Reshaping a nanobody against a RelE/StbE family toxin

The most distinctive residue at this site was a phenylalanine projecting from a helix, flanked by a leucine and a glutamate. It belonged to the target, a bacterial type II toxin-antitoxin mRNA interferase of the RelE/StbE family.

The target sequence was: MAFLLADSFQASLEKLNGDEQKAAKLAAFELQINPANPGLQCHRLDNIKDKNFWSARASRDIRLIFHRVEGSVMLCYVGHHDPLLRLGLASQDRNPSCNRPGPDR

The starting nanobody was: QVQLVESGGGLVQAGGSLRLSCAVSGRTAEVLAMGWFRQAPGKEREFVATINTLSDSTLYADSVKGRFTISRDTAKNMVFLQMNSLKIEDTALYYCAVRTILTYSTPRDPSGYDYWGQGTQVTVSS

Predicted structure:
Amino acid sequence: MAFLLADSFQASLEKLNGDEQKAAKLAAFELQINPANPGLQCHRLDNIKDKNFWSARASRDIRLIFHRVEGSVMLCYVGHHDPLLRLGLASQDRNPSCNRPGPDR
Amino acid sequence: QVQLVESGGGLVQAGGSLRLSCAVSGRTAEVLAMGWFRQAPGKEREFVATINTLSDSTLYADSVKGRFTISRDTAKNMVFLQMNSLKIEDTALYYCAVRTILTYSTPRDPSGYDYWGQGTQVTVSS
Repeated sequence: MAFLLADSFQASLEKLNGDEQKAAKLAAFELQINPANPGLQCHRLDNIKDKNFWSARASRDIRLIFHRVEGSVMLCYVGHHDPLLRLGLASQDRNPSCNRPGPDR
Repeated sequence: QVQLVESGGGLVQAGGSLRLSCAVSGRTAEVLAMGWFRQAPGKEREFVATINTLSDSTLYADSVKGRFTISRDTAKNMVFLQMNSLKIEDTALYYCAVRTILTYSTPRDPSGYDYWGQGTQVTVSS
């Protein structure tokens, strides 16, 4: 299972405060260890043309957005759970950073 | 800065048991995962087990599943490796490691762990 961090994920992570960043990192790590953990509340995103986008819960207010295909998970975005998270996804749809391949990038 | 000190290694007969301990000190609030790796002479450092510090979810190398158990004591900032049914091929220098950063590396990859102990020797004899 390849695990990838998009530039957009890193940029959005850096905007969070220290406690929020820790929660996001712990959830990202859990996604690699036990993605079935009910606390992650993983679900496919509606309203996205690409059906491989998923959301996971990092805390009450923080969500991870990831792209999942066979053999690969890419963390795309992290942010507060509100209408602004949807705006962040729209920006990522117009910004190809989330879809960049591999750690070479 | 995080500091790690392993203990509990030694000489043990095949089929025996040992319990390794690792005391973790310093800025422990940033620790995301605690794990154990091992290195036999002439070999690459290999993954043994890791535990997520929030969920206590665990991951094991296939070679140790069912024989080794990773656990931790949150109040004392300690991580443990209970090793049962030891085999000669378990002989190695065992390292405690922690991860405080998120990288591309999988939980099994030593390059994702940014702080390491000095190691404790485990020698399994026939």

Numbering runs sequentially along each chain and follows no antibody scheme. Nothing was measured in a lab: both the structures and the outcomes were computer predictions.

That phenylalanine was F29, and at the start the binder met it with A33 from CDR1, N52 from CDR2, and R99 and P107 from CDR3. Each step mutated the best design so far, which I call the parent sequence.

Following S57T in CDR2, the complex showed impaired predicted binding. The serine had hydrogen-bonded to target E30, but the variant could not be placed reliably. Threonine keeps the hydroxyl and only adds a methyl, and there were no trustworthy contacts to explain the drop.

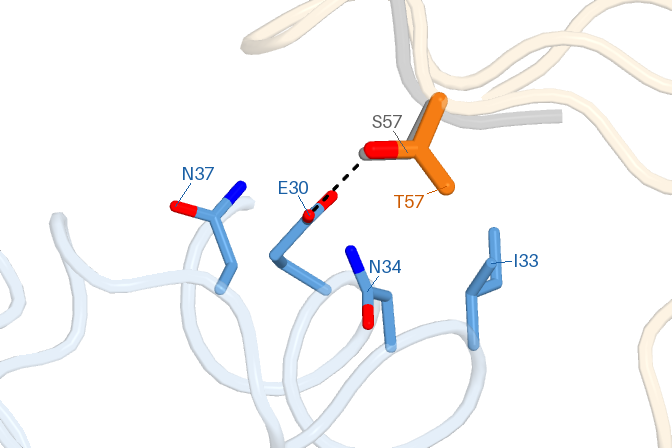
S57T near target E30, I33, N34 and N37, with the old side chain gray, the new one orange and target residues blue. Here and below, any dashes link polar atoms that lie close in one sampled model; the text goes by what most predictions agree on, which may be fewer bonds.

When the binder took on Y104G in CDR3, its predicted engagement was enhanced. The tyrosine had rested against target L4 and L5, while glycine only grazed the surface. However, binder L102 now reached target K25, and binder S105 gained a backbone hydrogen bond to target Q32. Removing the ring probably let the loop settle closer. This became the parent sequence.

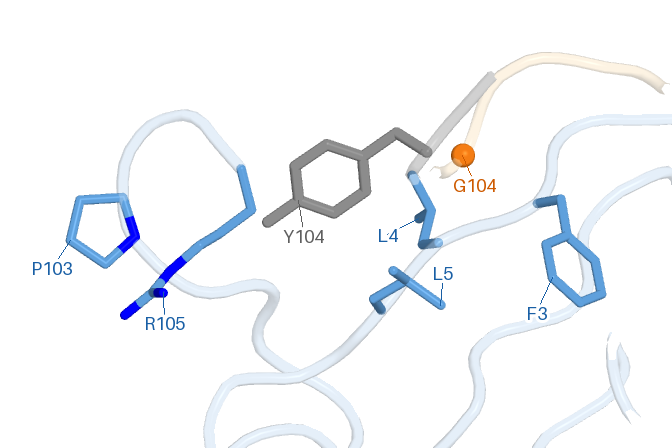
Y104G with target F3, L4, L5, P103 and R105.

With L54K in CDR2, the binder was expected to bind more avidly. Both side chains lay against target L26, so the contacts did not explain the gain. Lysine can offer a hydrocarbon stem for packing while leaving its charge in water, which may suit this spot. The mutation was kept.

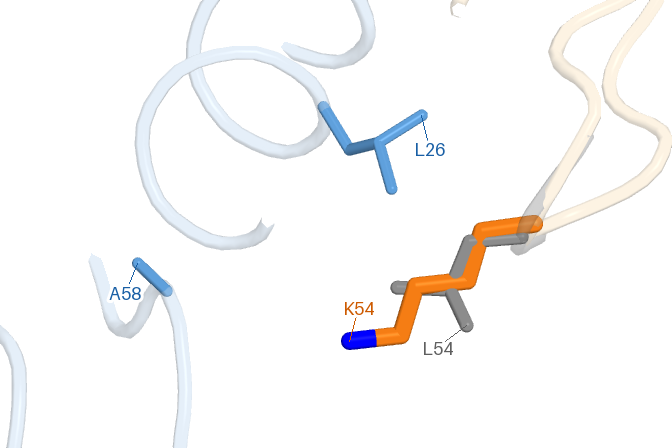
L54K beside target L26 and A58.

Following N52T and S57T in CDR2 plus R99Y in CDR3, modelled binding improved. T52 kept asparagine's contact with target F29 and hydrogen bond to E30, but lost the bond to the L26 backbone. T57 still bonded to target E30 and added contact with N34, while Y99 replaced arginine against F29.

Nearby, binder L32 gained target F29 and binder K54 gained target A27 and E30, although binder S55 let go of E30 and P107 of Q32. Closer packing around the helix may have helped, but no single mutation could be credited. All three entered the parent sequence, including the S57T that had fared worse alone.

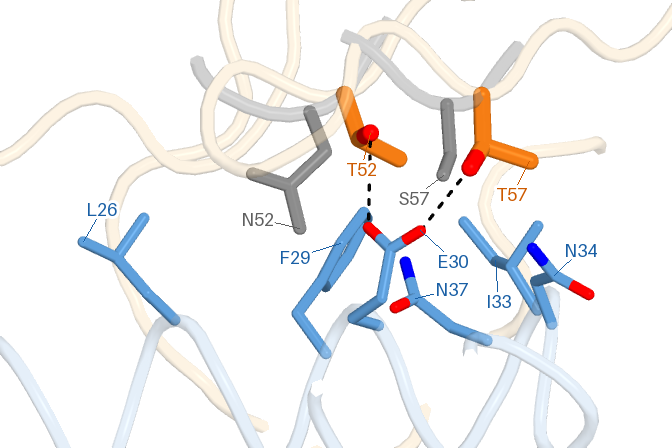
N52T and S57T with target L26, F29, E30, I33, N34 and N37.

When the binder took on L102I in CDR3, predicted engagement was severely impaired. Leucine had sat among target L5, F9, K25, A28 and F29, and isoleucine kept these except F9. The two are equally large, but isoleucine branches nearer the backbone, so this largely hydrophobic pocket seemed sensitive to shape.

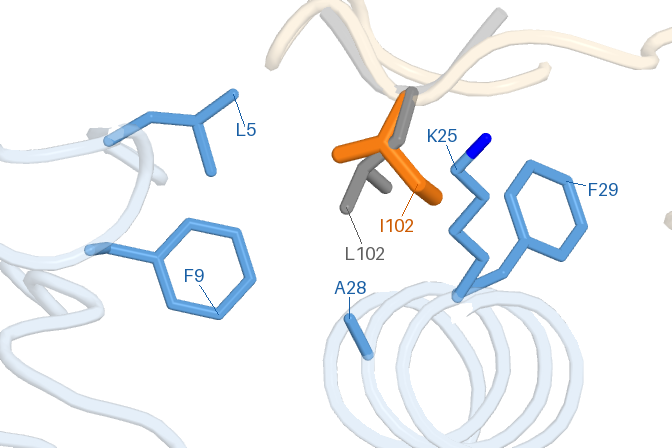
L102I among target L5, F9, K25, A28 and F29.

With T52L, S55L and G104D, the binder was expected to bind far less avidly. In CDR2, L52 touched target F29, E30 and I33 but lost the hydrogen bond to E30. L55 traded serine's bond to target N37 for packing and a backbone bond to E30. In CDR3, the backbone bonds from positions 104 and 105 to target Q32 disappeared. Lost polar pairings were a plausible cause, though the mutations could not be separated.

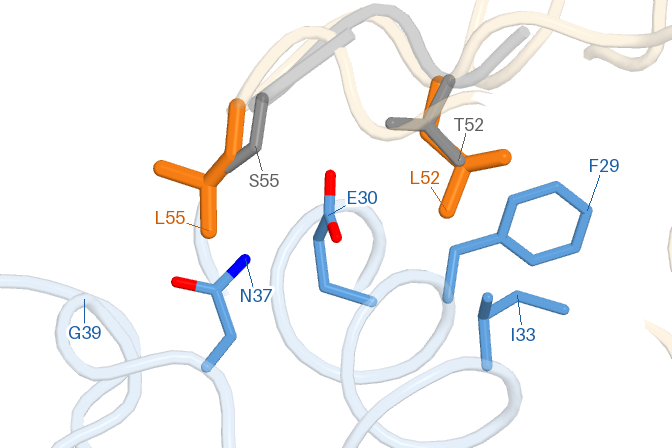
T52L and S55L near target F29, E30, I33, N37 and G39.

Following T57I, computed binding was essentially unchanged. Isoleucine gave up the hydrogen bond to target E30 and the contact with N34, and leaned on E30 and N37 instead. Binder S55 switched its hydrogen bonding from N37 to E30, perhaps compensating. The parent sequence retained T57.

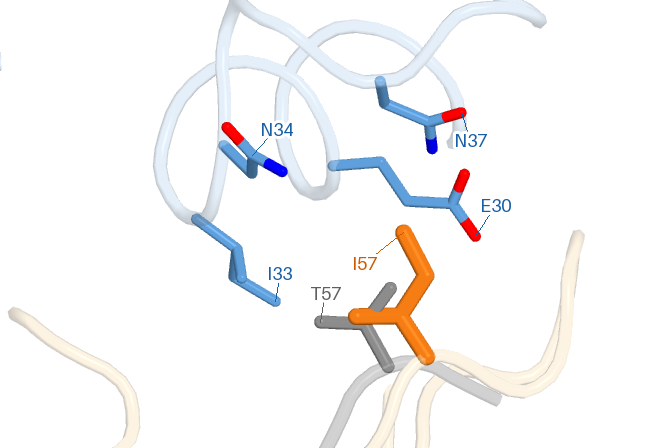
T57I with target E30, I33, N34 and N37.

When the binder took on L102A, T103I and S105T in CDR3, predicted engagement fell sharply. No reliable placement emerged. In the parent sequence, L102 had filled its pocket, T103 had brushed target L5, and the S105 backbone had bonded to target Q32. Alanine would leave much of the pocket empty, but the other mutations may also have contributed.

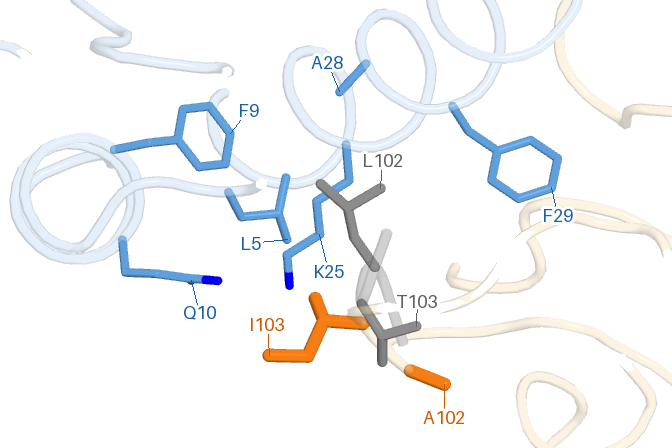
L102A and T103I laid onto the earlier design's pose, near target L5, F9, Q10, K25, A28 and F29.

With L102W, the binder was expected to bind much less avidly. Tryptophan retained all of leucine's partners, reached target L75 and hydrogen-bonded to Q32. Meanwhile, binder L32 lost target K25 and binder K54 lost A27. The large ring may have displaced the other loops, so that its extra contacts brought no benefit.

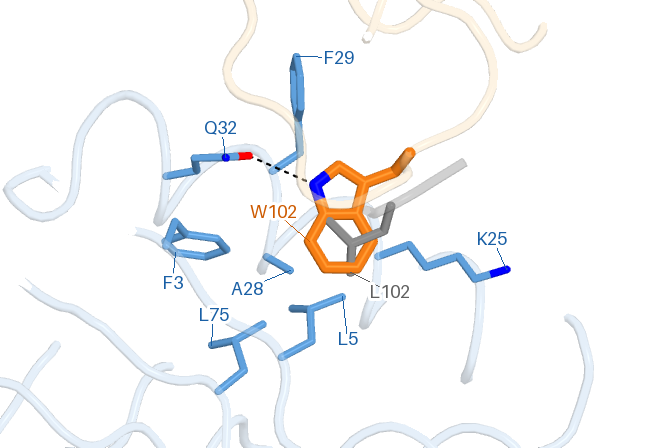
L102W among target F3, L5, K25, A28, F29, Q32 and L75.

Following L32I in CDR1, the complex showed greatly impaired predicted binding. Isoleucine touched target K25, L26 and F29, just as leucine had. Elsewhere, binder L102 lost target F29, binder K54 lost A27, and binder S55 moved from N37 to E30. Branching near the backbone may have shifted how the nanobody sat on the helix.

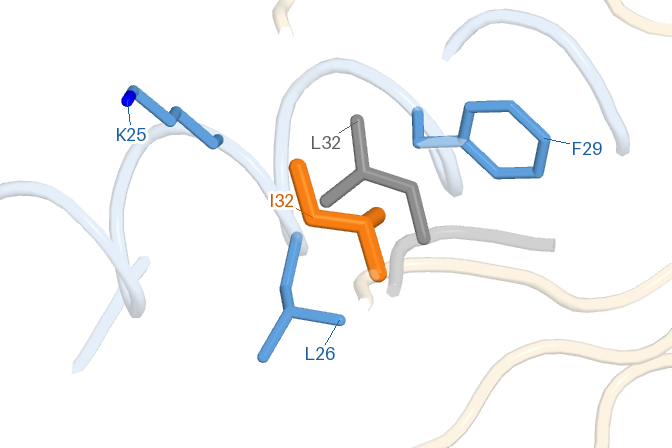
L32I against target K25, L26 and F29.

When the binder took on T57H, L59V and Y99L, its modelled engagement was preserved. H57 lay against target I33 and N34 without bonding to E30, a bond that binder S55 picked up. The shorter V59 nearly lost leucine's contact with target I33, and L99 stood in for tyrosine on F29. An aromatic at 99 therefore seemed dispensable in this combination. The parent sequence stayed as it was.

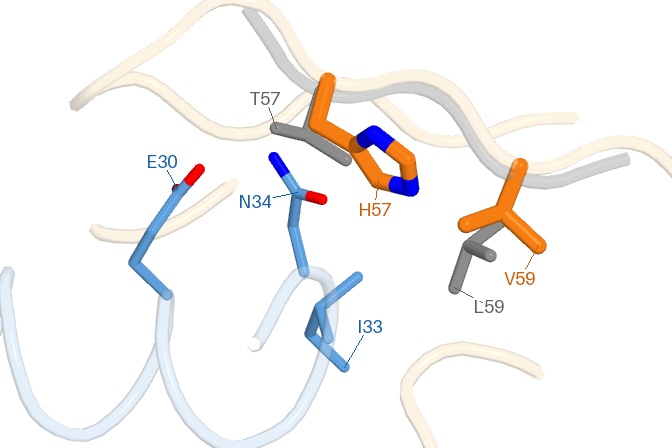
T57H and L59V near target E30, I33 and N34.

With T103S in CDR3, the binder was expected to bind about as before. Threonine and serine both only skimmed target L5, so the missing methyl probably had little to do at the interface. The mutation was not carried forward.

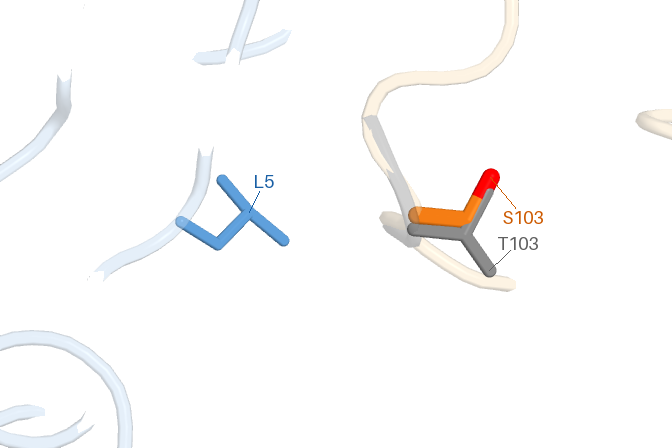
T103S beside target L5.

Following A33P in CDR1, predicted binding was badly impaired. Alanine had sat against target F29, and the variant had no dependable placement. Proline restricts the backbone and removes its amide hydrogen, which could have distorted this end of the loop.

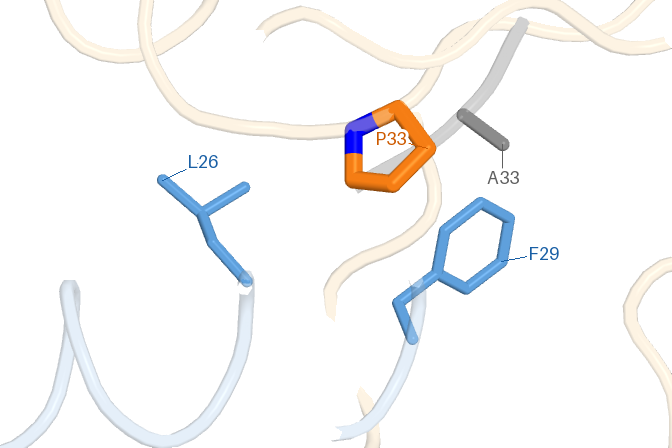
A33P near target L26 and F29.

When the binder took on G104W, its computed engagement dropped steeply. Glycine's backbone bond to target Q32 vanished, and tryptophan made only glancing contact with L5. Binder L102 also lost target F29, and binder K54 lost A27 and E30. The loop apparently could not accommodate this bulk and stay seated.

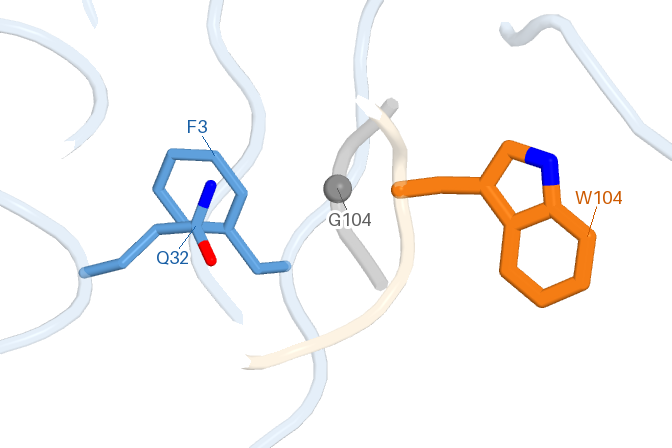
G104W with target F3 and Q32.

With P107Y in CDR3, the binder was expected to bind far less avidly. Tyrosine kept proline's contacts with target F29 and I33 and added a backbone bond to Q32. Yet binder L102 lost target F29, K54 lost A27, and S55 exchanged N37 for E30. Proline's compact, rigid ring may have been holding the loop in shape.

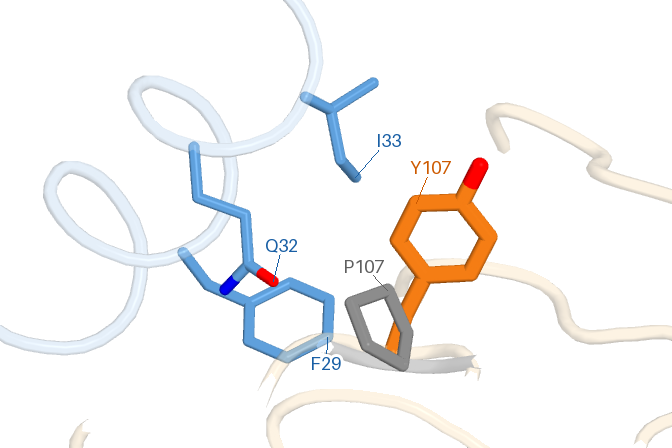
P107Y against target F29, Q32 and I33.

Following L102F, modelled binding was again greatly impaired. Phenylalanine kept target L5, A28 and F29 and reached L75, but lost F9 and K25. Together with the isoleucine and tryptophan results, this suggested that the pocket needed leucine's particular shape as well as its hydrophobicity.

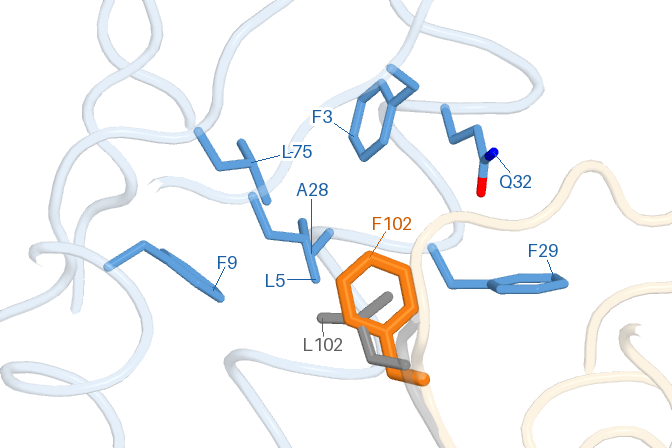
L102F among target F3, L5, F9, A28, F29, Q32 and L75.

When the binder took on G104Y, restoring the starting residue, predicted engagement was much weaker. Tyrosine lost the backbone bond to target Q32. It lay instead against the target's own C-terminal P101, G102, D104 and R105, hydrogen-bonding to the G102 backbone. That tail, probably flexible, seemed a poor substitute for a close approach to the helix.

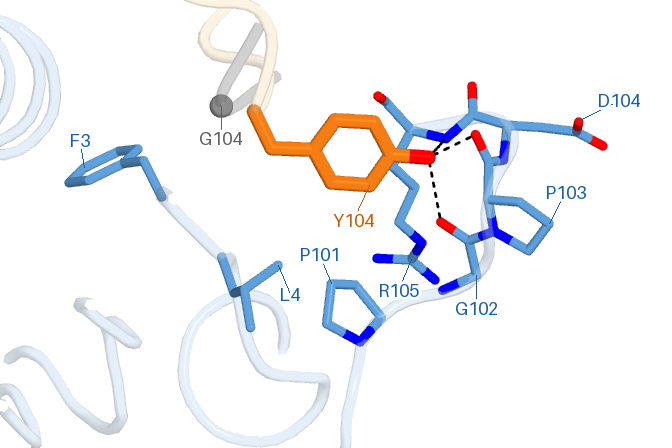
G104Y with target F3, L4 and the tail from P101 to R105.

With S55H in CDR2, the binder was expected to bind less avidly. Histidine pressed against target E30 and N37 without serine's hydrogen bond to N37. Binder K54 left target A27 and E30 and bonded to the A58 backbone. The larger ring may have crowded this polar edge and redirected its neighbour.

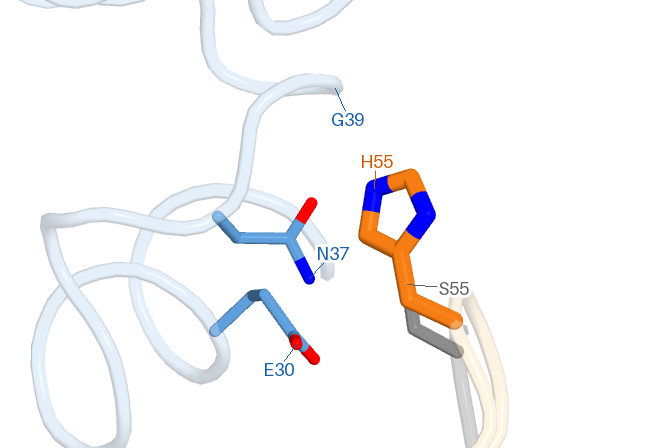
S55H near target E30, N37 and G39.

Following T57S, another reversion, predicted binding was about the same. Serine kept the hydrogen bond to target E30 and turned the contact with N34 into a hydrogen bond, while binder T52 gained target I33. The threonine thus appeared unnecessary for the earlier triple mutation's gain, though it remained in the parent sequence.

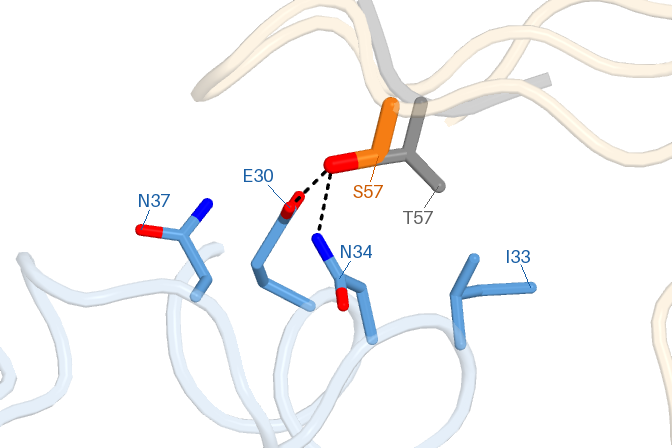
T57S with target E30, I33, N34 and N37.

The best design overall came from the fourth step and carried N52T, L54K, S57T, R99Y and Y104G. Its interface was confidently modelled, and its predicted binding was far better than at the start.

Its sequence was: QVQLVESGGGLVQAGGSLRLSCAVSGRTAEVLAMGWFRQAPGKEREFVATITTKSDTTLYADSVKGRFTISRDTAKNMVFLQMNSLKIEDTALYYCAVYTILTGSTPRDPSGYDYWGQGTQVTVSS

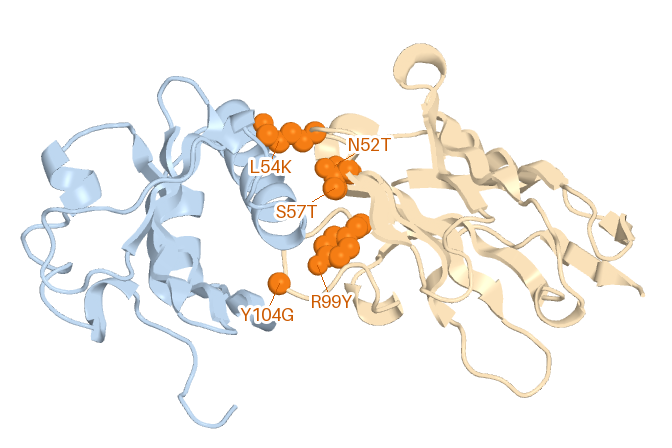
The whole final complex, with the target pale blue, the binder pale orange and side chains that differ from the start as orange spheres.

The predictions favored a binder that enclosed target F29 and its helix with closely fitting side chains. That meant leucine at binder 102 in the pocket by target L5, F9 and A28, leucine at 32 across K25 and L26, and compact A33 and P107 against F29. Glycine was favored at 104, where it and S105 offered backbone bonds to target Q32.

Along the polar edge by target E30 and N37, the favored arrangement had small hydroxyl side chains at binder 52 and 55, with lysine at 54 lying over L26. Tyrosine or leucine at 99 covered F29, though each was introduced only alongside other mutations. Position 57 was permissive in the final background, and 103 accepted serine.

The predictions argued against isoleucine at 32 or 102, aromatics at 102, 104 or 107, proline at 33 and histidine at 55. On this target, they favored preserving the fit of all three loops over adding contacts with a bigger side chain.